The target is a STAS/SEC14 domain-containing protein from Alphaproteobacteria, and the sequence shown may be just one domain of it. Its site is a largely nonpolar surface formed by strands, a helix and nearby loops, which a 94-residue helical minibinder faces with helices 1 and 3.

Target sequence: MFSVGHGADHITLALSEGFLCFHLSGEVAPVDIETAMSIAAAAGMLRPDNRVLVDIRKFRGSVDWGMIREMRRYAPWVSRPGQRIRCAYLLPEGFGSFVTILASFFPGARHRAFRDQASALRWLAETRAAA

Starting binder: MDEKLFKILKKIAFRILAEIIKEIEKGGGDDDTEKEAINALQTQIRSQYRRVRKDTNVNPSDDEEDEELDEFVKEFAEFATDLIKFIKEWKKSR

Predicted complex (target, then binder):
Amino acid sequence: MFSVGHGADHITLALSEGFLCFHLSGEVAPVDIETAMSIAAAAGMLRPDNRVLVDIRKFRGSVDWGMIREMRRYAPWVSRPGQRIRCAYLLPEGFGSFVTILASFFPGARHRAFRDQASALRWLAETRAAA
Amino acid sequence: MDEKLFKILKKIAFRILAEIIKEIEKGGGDDDTEKEAINALQTQIRSQYRRVRKDTNVNPSDDEEDEELDEFVKEFAEFATDLIKFIKEWKKSR
Repeated sequence: MFSVGHGADHITLALSEGFLCFHLSGEVAPVDIETAMSIAAAAGMLRPDNRVLVDIRKFRGSVDWGMIREMRRYAPWVSRPGQRIRCAYLLPEGFGSFVTILASFFPGARHRAFRDQASALRWLAETRAAA
Repeated sequence: MDEKLFKILKKIAFRILAEIIKEIEKGGGDDDTEKEAINALQTQIRSQYRRVRKDTNVNPSDDEEDEELDEFVKEFAEFATDLIKFIKEWKKSR
């Protein structure tokens, strides 16, 4: 795994059961999130068939929706329908609209929230696409 | 080290690292190429930071700051080594 940030305020990339997982902690700055994404892009980790877990249960910062929209430059295919991308989310309390807003920004991916990592990884591992 | 200069140092370091990762990805990533890339990373970070430090007209001659730069570069090289190992692990899992 590797981390970008400062102390308790960081983003970590890890592998769990072969899936790329993003773990956000504390008040991680938008610039550190962008840095981690630029590294992932440079390493060829951002692909049109990605299945990823995004864990923000420990995130304490403010959501920067402008920065999130700009992340499309690292994965432009998420703006196009018909992609086989799955994004599973682990959310803290009070994030009820998060997935709905992401789906409006990134229509090329399926976005689904889960209560626990095991359920998220089972969904990411499904071999049959839901019609 | 001055807070503004430290932010500049980090920006330089991560920019160069991203460029080097692209080159390793293109070249297949053997051990000798990776060692050369880590050495070039350290050299390029020092060179570009010192140029920027001079251009910002901040007090440039400070033995303590040069020691802090060397510590940062060594620690950043260890981070880059661990990152390359993670990238390899990811490639095996694909």

All structures here are computed, and every effect on binding is an estimate that no experiment has tested.

Problem: In round 1, binder helix 3 changes from F to S at position 79, where the ring lies against target F2. How does the design fare?

Solution: The substitution is predicted to strengthen binding and is carried forward. S79 only grazes F2, and binder F86 loses its contact with F2, so the contacts do not explain the gain.

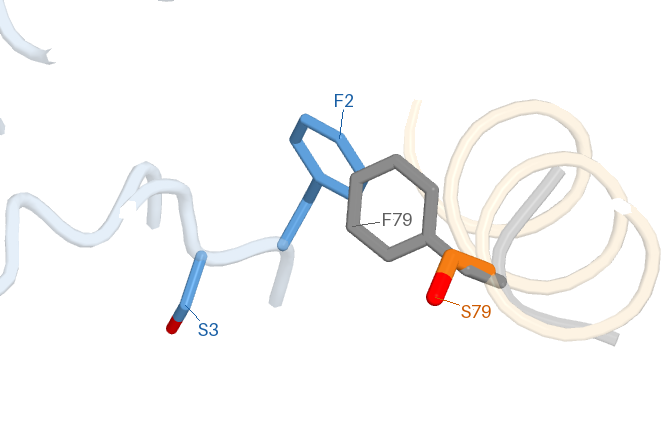
F to S at position 79 near target F2 and S3, with the old side chain gray, the new one orange and target residues blue. Dashes in these pictures mark polar contacts in a single prediction; only those that persist from model to model count as bonds in the text.

Problem: Round 2 tries W to Y at position 90 in helix 3, where tryptophan covers target L15, G44 and M45. What follows?

Solution: Predicted binding is essentially unchanged, and the running best stays. Y90 loses G44 but keeps L15 and M45, suggesting that a smaller aromatic ring suffices.

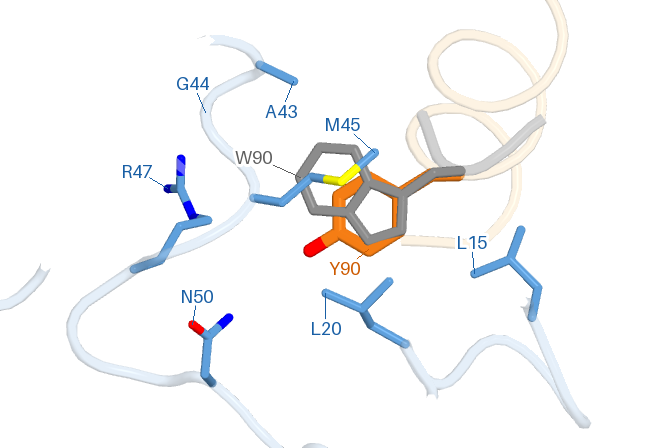
W to Y at position 90, with target L15, G44 and M45.

Problem: Binder F14, in helix 1, rests on target V4, T35 and I39. What does F to M at position 14 do in round 3?

Solution: It is predicted to weaken binding and is dropped. M14 keeps V4 and T35 but loses I39, while binder W90 gains target R47. A flexible chain probably fills this patch less well than a ring.

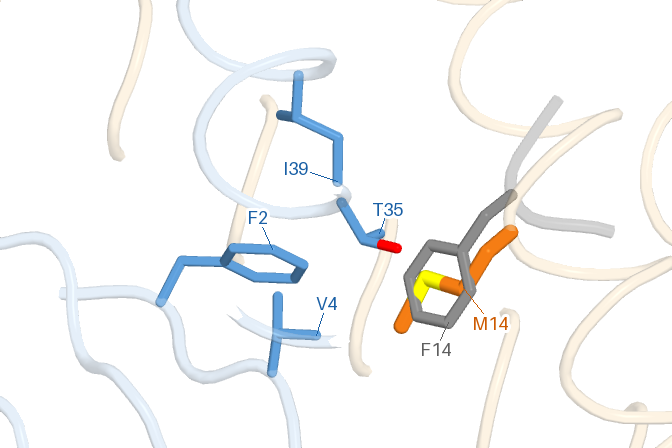
F to M at position 14, with target V4, T35 and I39.

Problem: Round 4 makes R to Y at position 94, the binder's last residue, whose positive charge sits near target R47. What is the effect?

Solution: Little change in binding is predicted, so W90's neighborhood and the rest of the running best stay as they are. Y94 removes the like charge, touches R47 and hydrogen-bonds to target R47 and D49. These contacts do not explain the flat result.

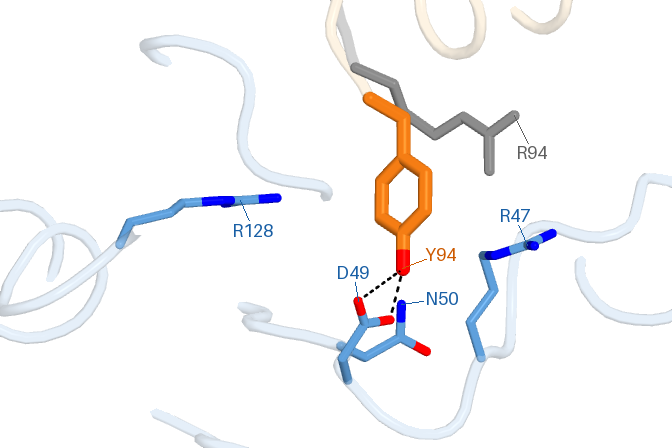
R to Y at position 94, with target R47 and D49.

Problem: Round 5 pairs I to K at position 21 in helix 1 with W to R at position 90. I21 touches target A42 and A43, and W90 covers L15, G44 and M45. How does the pair fare?

Solution: It is predicted to weaken binding greatly and is discarded. The binder can no longer be placed reliably. Charges on nonpolar patches are a likely cause, though neither substitution can be blamed alone.

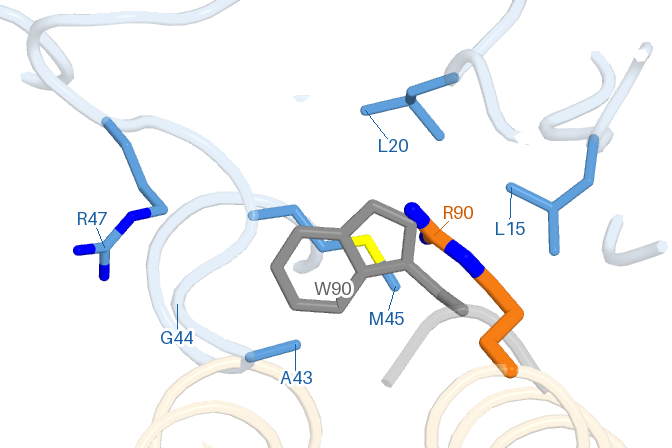
W to R at position 90, laid onto the earlier design's pose, with target L15, M45 and R47.

Problem: What happens in round 6 with F to Q at position 14, replacing the ring that meets target V4, T35 and I39?

Solution: The running best stays, as this substitution is predicted to weaken binding sharply. Q14 touches and hydrogen-bonds to T35, and binder K10 forms a salt bridge with target D32. These polar gains apparently cannot replace the lost nonpolar contact with V4 and I39.

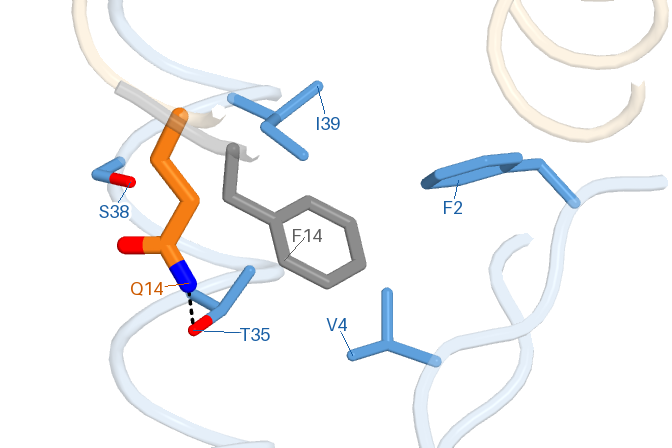
F to Q at position 14, with target V4, T35 and I39.

Problem: Binder L83, in helix 3, contacts target F2 and I39. How does L to F at position 83 fare in round 7?

Solution: It is predicted to weaken binding and is not kept. F83 adds target L13 and M45, and binder K10 hydrogen-bonds to target H6 and the G5 backbone. However, binder F14 trades I39 for F2, hinting that the extra bulk disturbs the fit.

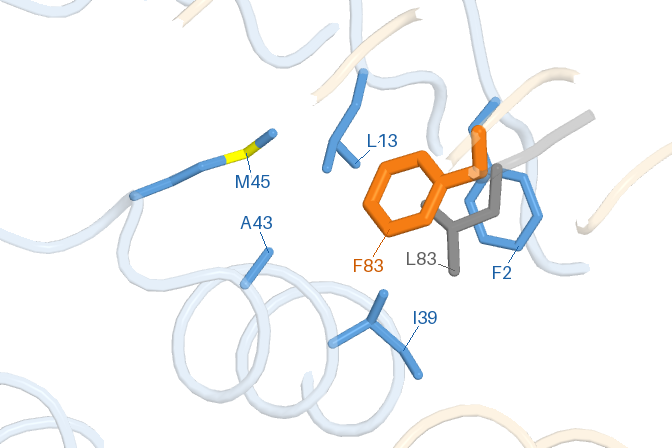
L to F at position 83, with target F2, L13, I39 and M45.

Problem: Round 8 tries F to Y at position 14, adding a hydroxyl to the ring on target V4, T35 and I39. What results?

Solution: Y14 is predicted to strengthen binding and joins S79 in the running best. It keeps the same partners, while binder W90 gains target R47. The ring probably preserves the fit, but no new hydrogen bond accounts for the improvement.

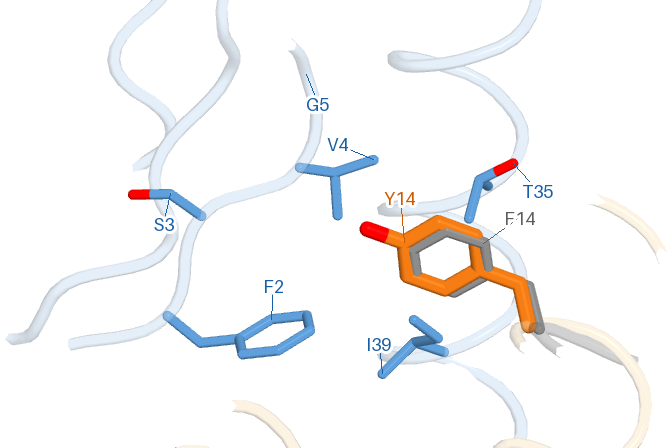
F to Y at position 14, with target V4, T35 and I39.

Problem: Round 9 combines E to K at position 25 in helix 1 with S to Q at position 93 in helix 3. E25 brushes target A42 and A43, and S93 brushes L15 and G18. What is the outcome?

Solution: Together they are predicted to weaken binding, and both are dropped. K25 lightly touches A42, A43 and G44, Q93 meets G18 and hydrogen-bonds to its backbone, and binder E89 gains L15. Nothing in these contacts explains the loss.

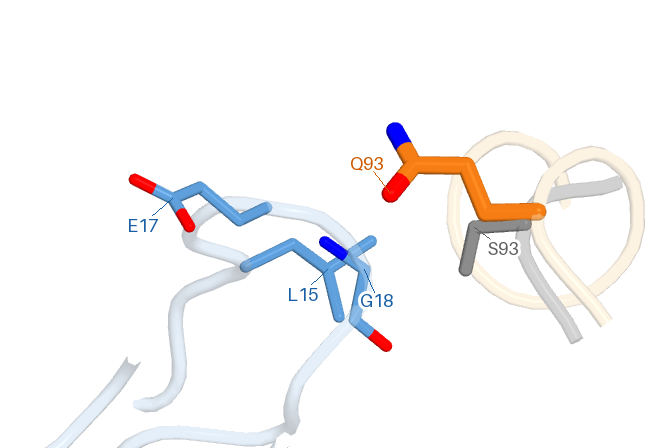
S to Q at position 93, with target L15 and G18.

Problem: Round 10 makes Y to D at position 14 and S to E at position 79. Y14 lies on target V4, T35 and I39, while S79 grazes F2. How does binding respond?

Solution: The rejected pair is predicted to weaken binding severely. D14 keeps only V4 and sits near the like charge of target D32, E79 still grazes F2, and binder E25 gains A43. Ring loss and repulsion are plausible causes, although E79 may contribute.

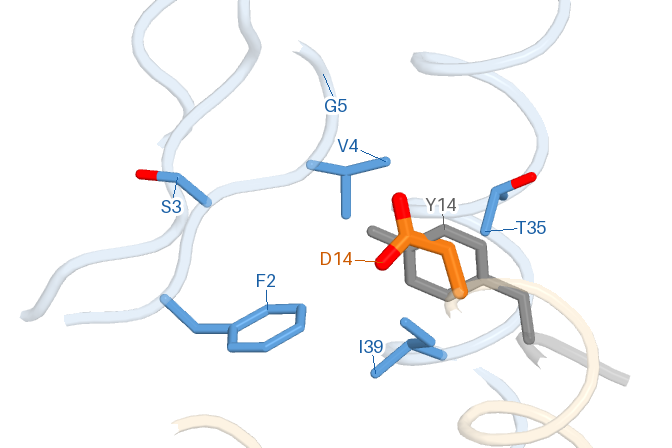
Y to D at position 14, with target V4, T35 and I39.

Problem: In round 11, what comes of E to D at position 25, which only skims target A42 and A43?

Solution: Predicted binding holds about level, and E25 stays. The shorter D25 makes no lasting target contact, suggesting that glutamate contributes little here.

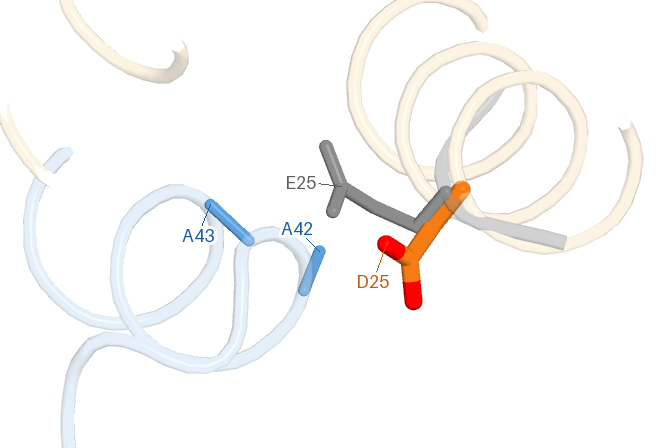
E to D at position 25, with target A42 and A43.

Problem: Binder W90 now spans target L15, G44, M45 and R47. What does W to L at position 90 do in round 12?

Solution: It is predicted to weaken binding drastically and is discarded. No dependable placement emerges. Since tyrosine is tolerated, this surface seems to need a broad ring rather than just a nonpolar side chain.

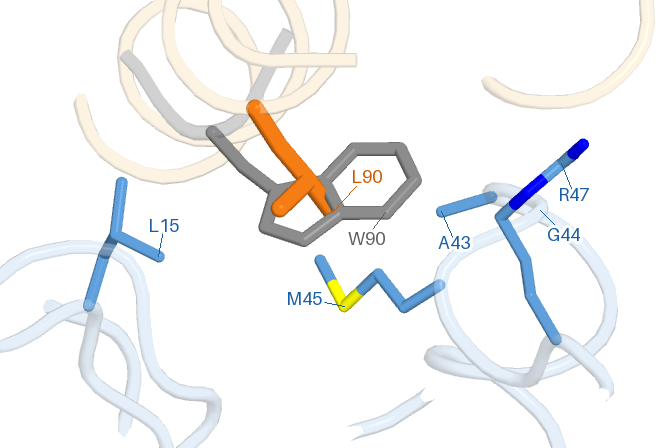
W to L at position 90, with target L15, G44, M45 and R47.

Problem: Round 13 tries I to F at position 87 in helix 3, where isoleucine meets target A43 and M45. What follows?

Solution: Isoleucine stays, because the substitution is predicted to weaken binding. F87 has the same partners, and binder E25 gains A43. The ring may be too bulky, though the contacts do not show this.

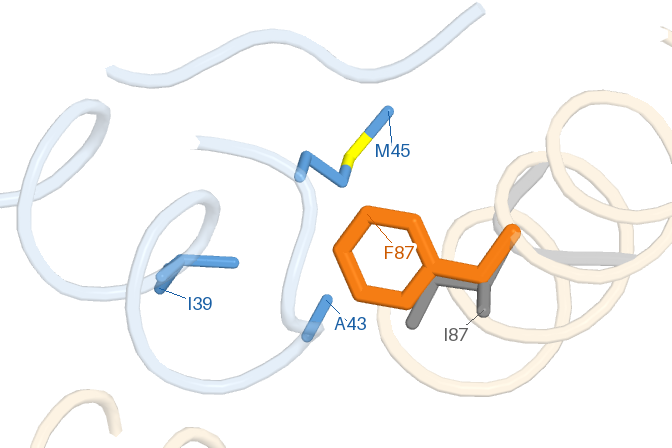
I to F at position 87, with target A43 and M45.

Problem: How does I to V at position 21, against target A42 and A43, fare in round 14?

Solution: No clear change in binding is predicted, and the running best stands. V21 keeps both alanines, so a smaller branched chain seems adequate. Elsewhere, binder K22 loses A42, E25 gains A43, and R94 touches target R47.

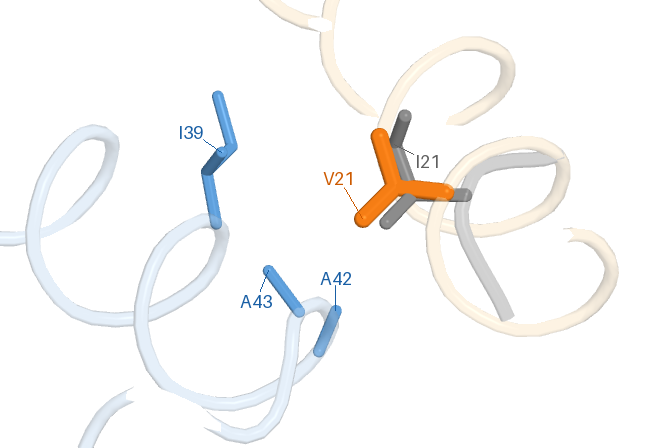
I to V at position 21, with target A42 and A43.

Problem: Round 15 pairs E to Q at position 25 with R to N at position 94. E25 skims target A42 and A43, and R94 sits near the like-charged R47. What is the result?

Solution: The pair is predicted to strengthen binding, and both enter the running best. Q25 rests on A43 and hydrogen-bonds to its backbone. N94 hydrogen-bonds to the target G18 backbone and, through its own backbone, to R47, while binder S93 settles against G18. Neutral amides may suit these edges, but the credit cannot be divided.

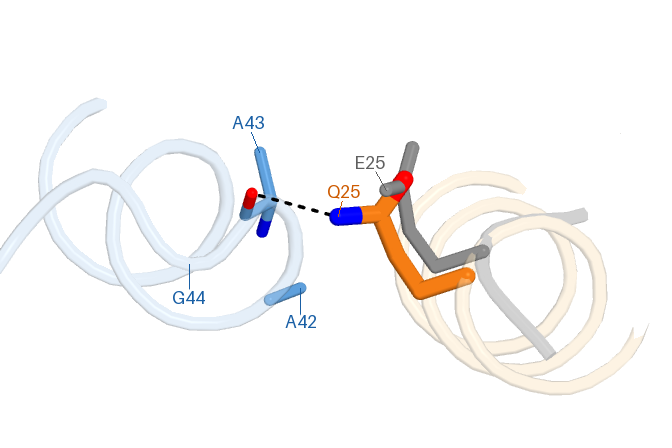
E to Q at position 25, with target A42, A43 and G44.

Problem: Round 16 combines L to F at position 83 with E to K at position 89, both in helix 3. L83 contacts target F2 and I39, and E89 touches L15. What happens?

Solution: This combination is predicted to weaken binding and is set aside. F83 adds L13 and A43, K89 keeps L15, binder Y14 gains F2, and K10 hydrogen-bonds to the target G5 backbone. Round 7 makes F83 the likelier cause, leaving the effect of K89 unknown.

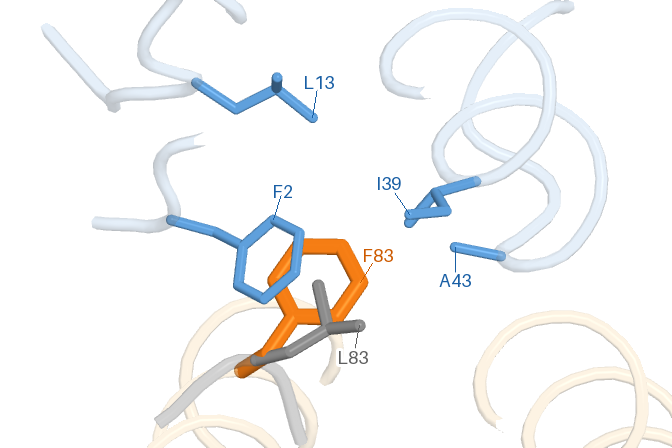
L to F at position 83, with target F2, L13, I39 and A43.

Problem: With W90 now on target L15, M45 and R47, what does W to Y at position 90 do in round 17?

Solution: Binding is predicted to stay much the same, and tryptophan remains. Y90 keeps all those partners, again suggesting that either ring serves.

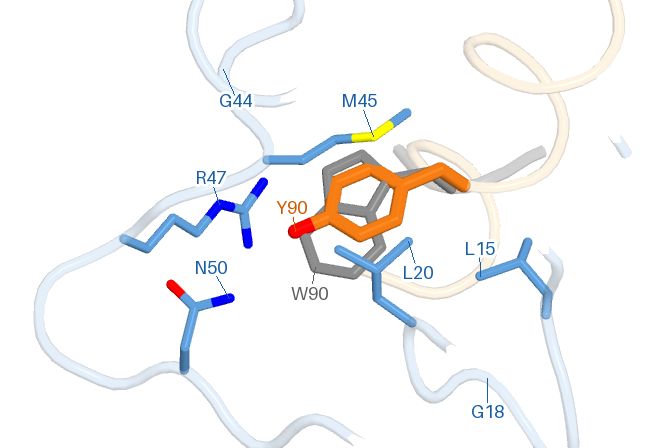
W to Y at position 90, with target L15, M45 and R47.

Problem: Round 18 makes K to S at position 10 and Q to N at position 25, both in helix 1. K10 grazes target G5, while Q25 touches A43 and hydrogen-bonds to its backbone. How do they fare?

Solution: They are predicted to weaken binding and are not kept. S10 has no persistent target contact, and N25 hydrogen-bonds to the A42 and A43 backbones but no longer rests on A43. Shorter reach at either position could be responsible.

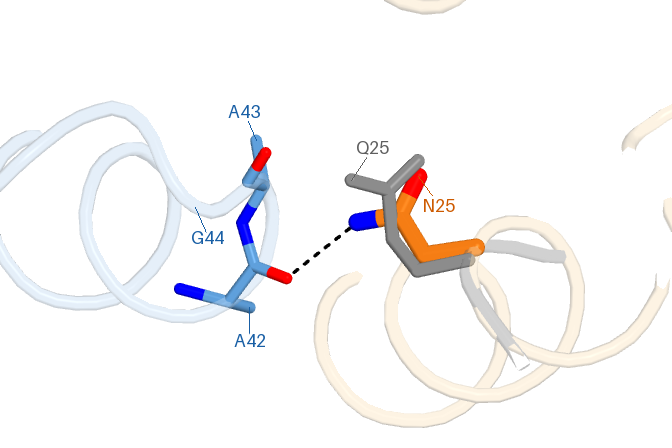
Q to N at position 25, with target A42 and A43.

The overall best is the round 15 design, carrying Y14, Q25, S79 and N94. It is predicted to bind far more strongly than the start, with a confidently modeled interface.

Final binder: MDEKLFKILKKIAYRILAEIIKEIQKGGGDDDTEKEAINALQTQIRSQYRRVRKDTNVNPSDDEEDEELDEFVKEFAESATDLIKFIKEWKKSN

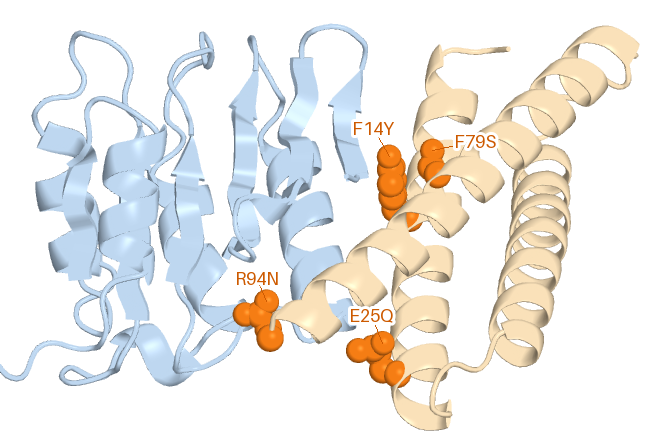
The whole final complex, with the target pale blue, the binder pale orange and side chains that differ from the start as orange spheres.

For this target, the predictions favor aromatic rings at two binder positions: tyrosine at 14, on target V4 and T35, and tryptophan or tyrosine at 90, on L15, M45 and R47. Between them, they favor aliphatic side chains: isoleucine or valine at 21 against A42 and A43, leucine at 83 against F2 and I39, and isoleucine at 87 against A43 and M45. Binder L17, on F2 and I39, and F86, spread across M1, L13, A14, L15, L20 and M45, also carry the modeled interface, though neither is varied.

Around this core, the predictions favor serine over phenylalanine at 79, and Q25 with N94 as a pair that hydrogen-bonds to the target backbone. They argue against losing the ring at 14 or 90, putting phenylalanine at 83 or 87 and, less certainly, placing charges on the nonpolar patches.